# Fitting a helical minibinder to a phosphopantetheine-binding protein

The site on this phosphopantetheine-binding protein from Pseudomonadota posed a mixed chemical problem: a binder had to cover hydrophobic side chains while accommodating a serine and both acidic and basic residues beside them. Every structure and effect reported here was computed as a prediction, not measured.

Target sequence: SGEMETALARIWQNLLGLEQVGRHDHFFELGGHSLMIVSLIEELRRLGWQLDVRSVFVTPVLAEMAQAIQRDISAFIVPPNLIPEG

Starting binder, 79 residues: NNKKKKEEEEEEEDEEDEKIIPMALKLLRELERHAEKIKNSDDEEEQEIYRRKRRYIREIYEFIAYLEERRRERRRRRQ

The predicted pose of the binder on its target:
Amino acid sequence: SGEMETALARIWQNLLGLEQVGRHDHFFELGGHSLMIVSLIEELRRLGWQLDVRSVFVTPVLAEMAQAIQRDISAFIVPPNLIPEG
Amino acid sequence: NNKKKKEEEEEEEDEEDEKIIPMALKLLRELERHAEKIKNSDDEEEQEIYRRKRRYIREIYEFIAYLEERRRERRRRRQ
């Protein structure tokens, strides 16, 4: 597991109230719901990472979600609008 | 073989979309409710929170629309 998976697991543990989360665990099967999705994305942003809301729904397994974080940084049809200010 | 594999993937997508759409709609409704509470706030921090919630609402709405269009496309191909 990479550094992204480790960071994501800690965020999931905090949000879901679990002592351990494995790389093959499914966010919604562990009790993830509604506003937790926003909290997850906000916490990742605080750490300097981006994750689209759709990615949480499409890749809900921890290892796959971690990969989506990297993929969402590299421009896609919706929603990345990577316009640098300056 | 690619045709058969594609049809199996589409059926799996139908099952996933059927589960995802209700969850996305629930999140959308909750975000709209929370955003409405602070829509007219004079507090700049709450206005920033409002703007972020509006962005998430738009993303979710567009995602649901995408899933509905994908479902519609699959139905047309099966007829």

On the binder's first helix, Ile20, Met23, Ala24 and Leu27 gathered around target Phe57. On its second, Tyr56 lay across target Val38, Ile41, Glu42 and Val53, while Phe63 met target Arg54, Phe57 and Val58. Each candidate was made from the best design so far, called the baseline.

## The inner faces of the two helices

Following L31F/R52F, the binder was predicted to bind far more weakly. Binder Leu31 had touched target Val38, and binder Arg52 had formed a salt bridge with target Glu42. The candidate could not be placed reliably, so its new contacts were unknown. Crowding at position 31 and loss of the charge pair were both plausible causes.

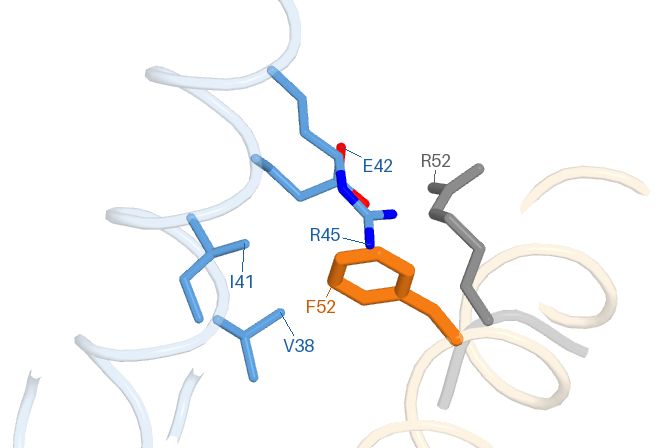
R52F is shown near target Val38, Ile41, Glu42 and Arg45, with the old side chain gray, the new one orange and target residues blue. The close-ups each come from a single predicted structure, whose polar contacts are dashed; the text follows the consensus of the predictions, so the two can differ.

With L27A/E30K in place, predicted binding fell sharply, and the binder's position became uncertain. Its Leu27 had nestled among target Ser34, Leu35, Ile37 and Phe57, and its Glu30 had hydrogen-bonded to target Ser34. Alanine probably left a cavity, while a lysine side chain cannot accept a hydrogen bond as a carboxylate does.

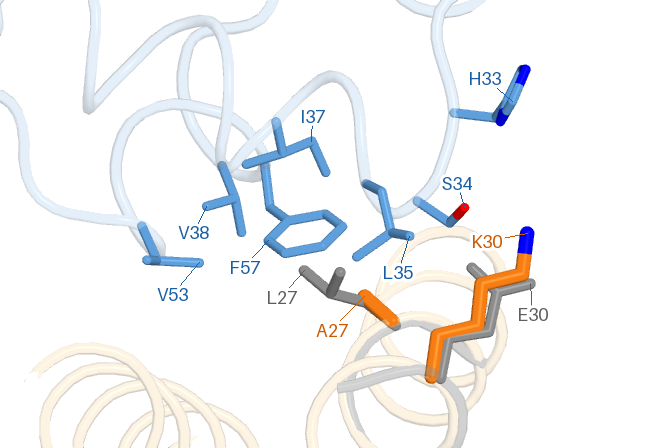
L27A/E30K is overlaid on the earlier design's pose, beside target Ser34, Leu35, Ile37 and Phe57.

L31Y/F63Q greatly weakened the modelled interaction, leaving no dependable arrangement to inspect. Tyrosine added bulk where binder Leu31 had met target Val38, and glutamine replaced the ring that had covered target Phe57 and Val58. A polar amide would be expected to suit that greasy surface poorly.

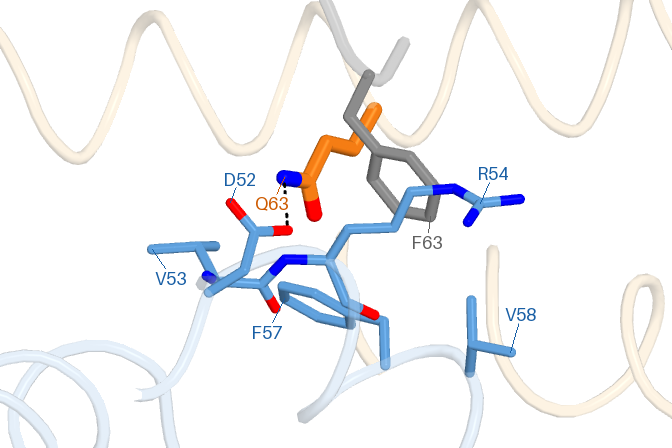
F63Q is shown with target Arg54, Phe57 and Val58.

The computed affinity of Y56Q/F63W was far below the baseline's, with no convincing bound structure. Binder Tyr56 had combined broad packing with a hydrogen bond to target Glu42. Glutamine can hydrogen-bond but lacks the ring's surface, although the larger tryptophan at binder position 63 may also have contributed.

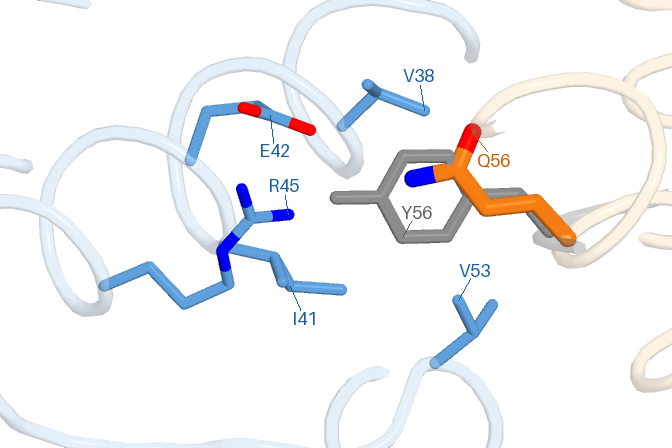
Y56Q is overlaid on the earlier design's pose, among target Val38, Ile41, Glu42 and Val53.

L31F/Y66D rendered the binder much less potent in predicted binding, and its placement was unresolved. Binder Tyr66 had made no lasting target contact, so suspicion fell again on replacing Leu31 opposite target Val38. However, aspartate is a poor helix former and could have done harm indirectly.

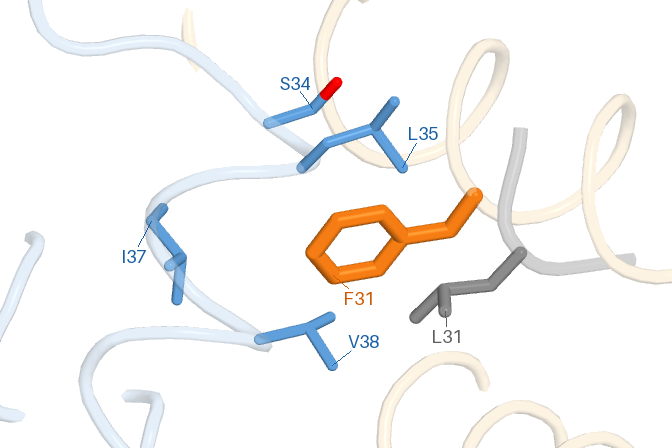
L31F is shown beside target Ser34, Leu35, Ile37 and Val38.

Swapping in E30N/E59M gave a far weaker predicted binder with no trustworthy geometry. Methionine removed the like-charge pairing of binder Glu59 with target Asp52, but any relief was outweighed. One possibility was that neutral asparagine made a poorer partner for target Ser34 than glutamate had.

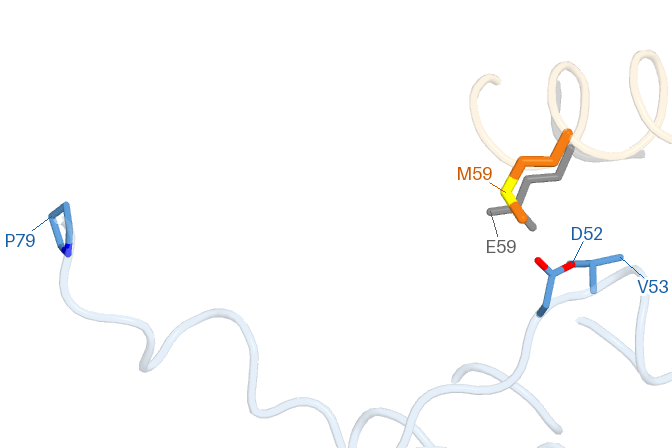
E59M is shown with target Asp52, Val53 and Pro79.

## Around target Val38 and Phe57

Following E9R/K53F, the binder was predicted to bind more strongly, and both mutations entered the baseline. Binder Lys53 had made no regular contact, whereas Phe53 rested against target Val38. Binder Arg52 also gained packing against target Arg45. Extra hydrophobic coverage was the likely benefit, since binder position 9 stayed out of contact, but the mutations were never tested separately.

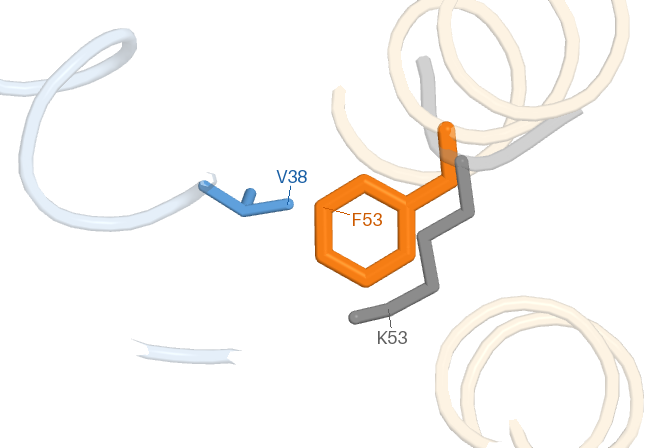
K53F is shown next to target Val38.

With A24S/L25K in place, computed binding fell. Binder Ala24 had sat against target Phe57, which Ser24 only grazed, and position 25 held no contact before or after. Binder Leu31 lost its contact with target Leu35, while binder Glu59 gained a hydrogen bond to the backbone of target Val53. That bond apparently did not repay the losses.

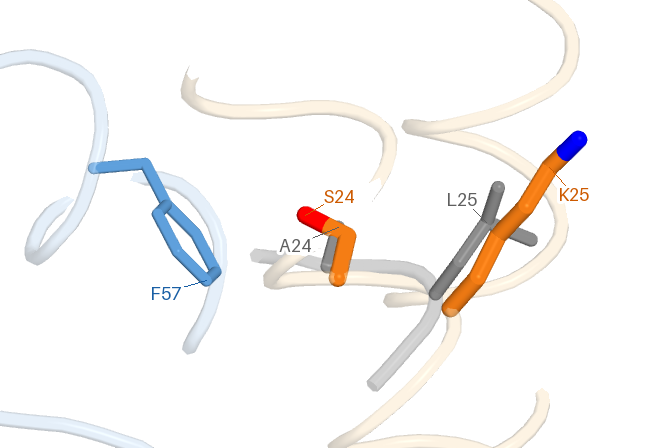
A24S/L25K is shown with target Phe57.

A24S/I60L left the predicted interaction about as it was, and the baseline was kept. Binder Ser24 again only brushed target Phe57, the same backbone hydrogen bond appeared, and binder Leu60 met target Val53 as isoleucine had. Serine was therefore tolerable here: either L25K had contributed to the previous decline, or I60L offset a cost of serine.

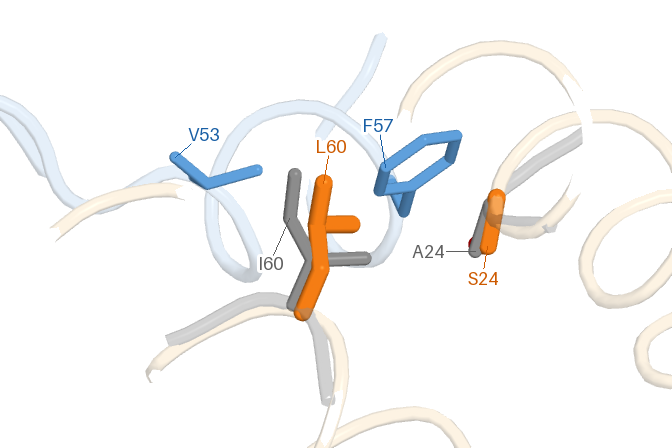
A24S/I60L is shown with target Val53 and Phe57.

## The polar borders and their neighbors

The modelled affinity of E30L/R52Y was far lower than the baseline's, and no clear binding mode emerged. Binder Glu30 had hydrogen-bonded to target Ser34 and touched Leu35, while binder Arg52 had paired with target Glu42. Leucine could not supply that hydrogen bond, nor tyrosine that salt bridge, so either loss might have mattered.

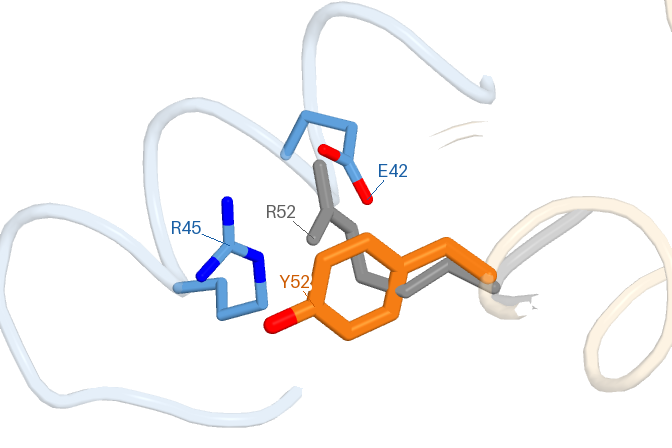
R52Y is overlaid on the earlier design's pose, near target Glu42 and Arg45.

E59D/F63W made the binder less potent in predicted binding. Binder Trp63 kept phenylalanine's contacts with target Arg54, Phe57 and Val58, and position 59 merely traded a glancing touch on target Val53 for one on Arg54. These contacts did not explain the decline.

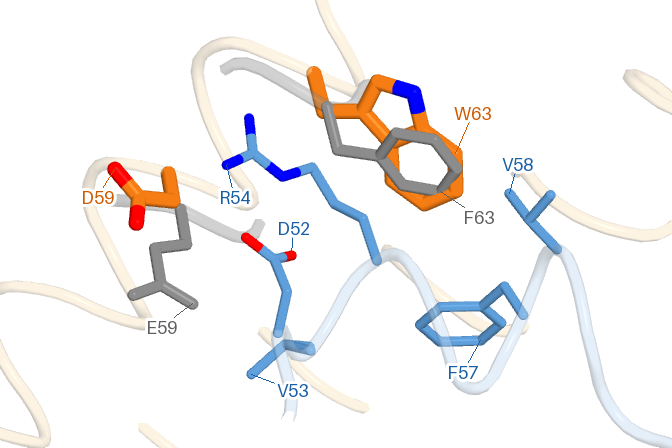
E59D/F63W is shown with target Asp52, Val53, Arg54, Phe57 and Val58.

Swapping in R52H/F63Y left a much weaker predicted binder whose position could not be settled. Histidine, shorter than arginine and mostly neutral, was unlikely to preserve the salt bridge to target Glu42. Tyrosine may also have brought a hydroxyl without a partner to the surface of target Phe57 and Val58.

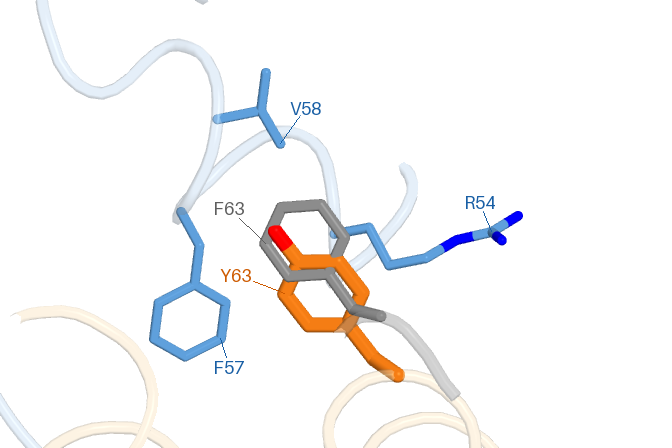
F63Y is shown against target Arg54, Phe57 and Val58.

Following E30D/Y66F, the binder was expected to bind more strongly, and this candidate became the baseline. Binder Asp30 retained the hydrogen bond to target Ser34 and the contact with Leu35. Binder Phe66, like tyrosine, made no persistent contact, and binder Arg52 lost its packing against target Glu42 but kept the salt bridge. A shorter acid might hold the same bond at less cost in flexibility, but the contacts did not reveal which mutation helped.

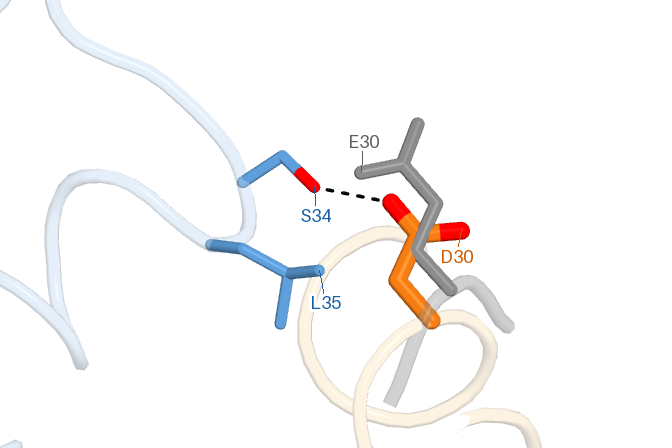
E30D is shown beside target Ser34 and Leu35.

## The hydrophobic center

With Y56Q/F63V in place, predicted binding dropped steeply, and no reliable complex resulted. The binder gave up both the ring spanning target Val38, Ile41, Glu42 and Val53 and the ring facing target Phe57. The smaller replacements probably left much of that surface uncovered.

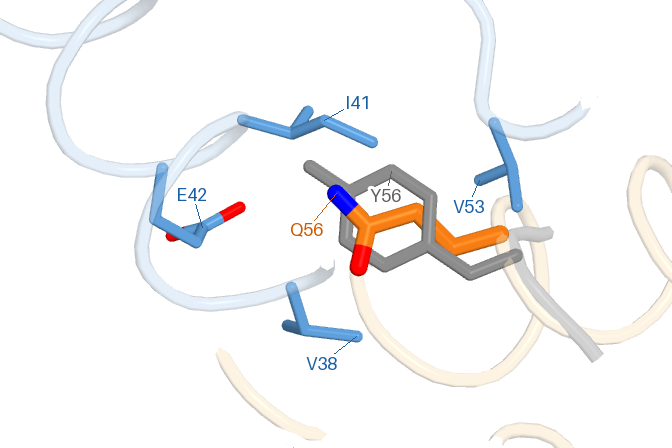
Y56Q is superimposed on the earlier design's pose, with target Val38, Ile41, Glu42 and Val53.

A24M/Y56F severely weakened the computed interaction and left the binder's orientation in doubt. Phenylalanine preserved the ring of binder Tyr56 but removed the hydroxyl that bonded to target Glu42. Methionine, meanwhile, may have been too large for the place where binder Ala24 met target Phe57, so the hydroxyl's own value remained unknown.

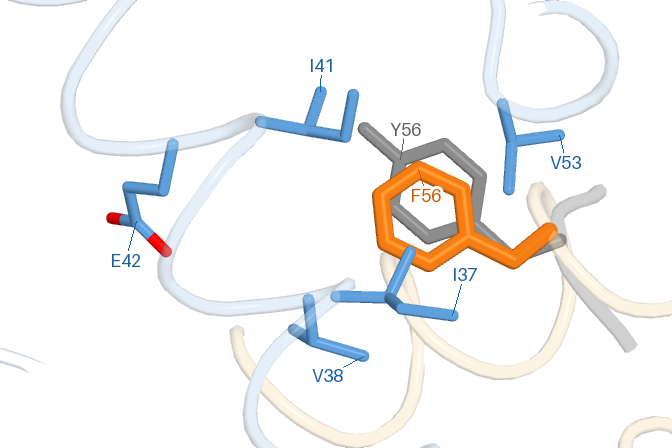
Y56F is shown among target Ile37, Val38, Ile41, Glu42 and Val53.

The predicted affinity of I20Y/L31F was far beneath the baseline's, with no credible placement. Binder Ile20 had touched target Phe57, and binder Leu31 had fitted against target Leu35 and Val38. Rigid aromatic rings may have overfilled spaces suited to branched side chains.

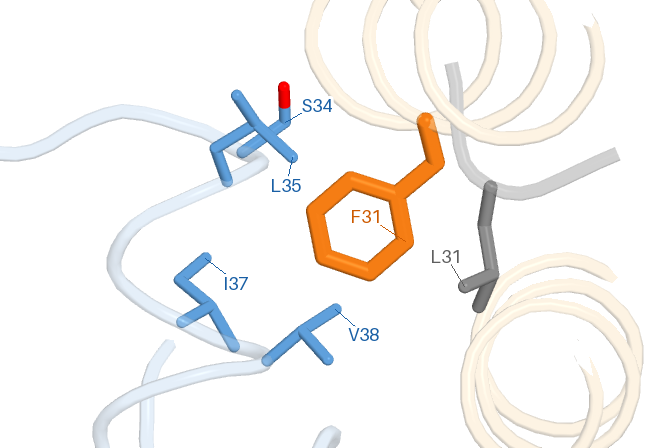
L31F is shown near target Leu35, Ile37 and Val38.

D30Q/L31Y rendered the binder far less potent in modelled binding, and its contacts could not be established. Glutamine removed the charge from the binder's partner for target Ser34, while tyrosine enlarged the side chain facing target Leu35 and Val38. Both kinds of change had accompanied earlier losses, and either could have been responsible.

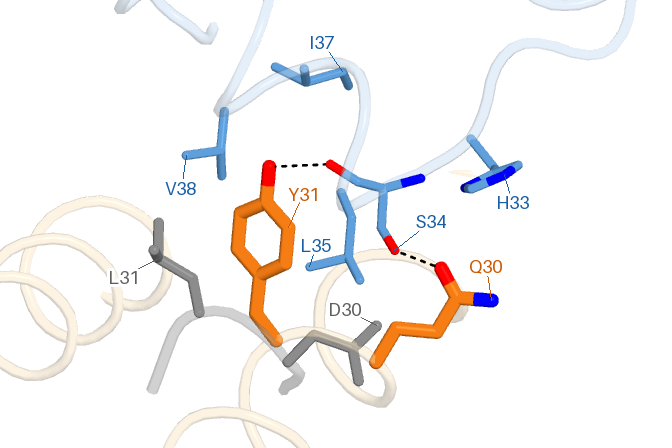
D30Q/L31Y is shown with target His33, Ser34, Leu35, Ile37 and Val38.

## The whole interface

The best design carried E9R/E30D/K53F/Y66F. It was predicted to bind far better than the starting design, and its interface was modelled with confidence.

Final binder: NNKKKKEEREEEEDEEDEKIIPMALKLLRDLERHAEKIKNSDDEEEQEIYRRFRRYIREIYEFIAFLEERRRERRRRRQ

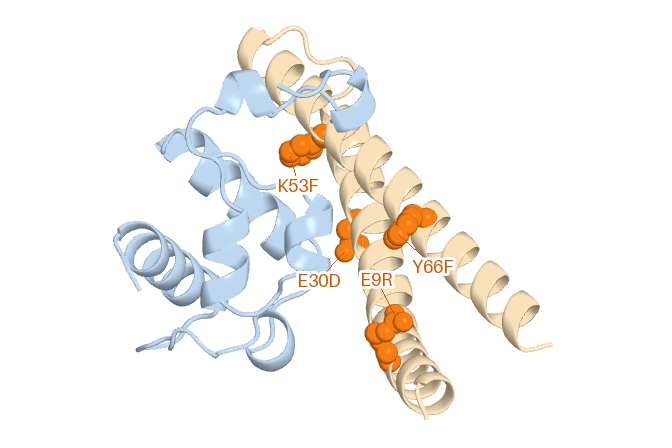
The final complex is shown with the target pale blue, the binder pale orange and side chains that differ from the start as orange spheres.

The predictions favored a closely fitted hydrophobic face. On the binder's first helix, this meant Ile20, Met23, a small residue at 24 and Leu27 around target Phe57, with Leu31 against target Leu35 and Val38. On the second, it meant Phe53 over target Val38, Tyr56 across the center, isoleucine or perhaps leucine at 60 against target Val53, and Phe63 beside target Phe57 and Val58. At the borders, they favored an acid at binder position 30 for target Ser34 (aspartate in the best design), with binder Arg52 and Tyr56 engaging target Glu42.

The changes to avoid, by these predictions, were aromatic rings at binder position 31, loss of the charge at 30 or 52, shrinking Leu27, and replacing Tyr56 or Phe63. Because mutations always came in pairs, each of these preferences remained an inference, firmest where it recurred with different partners.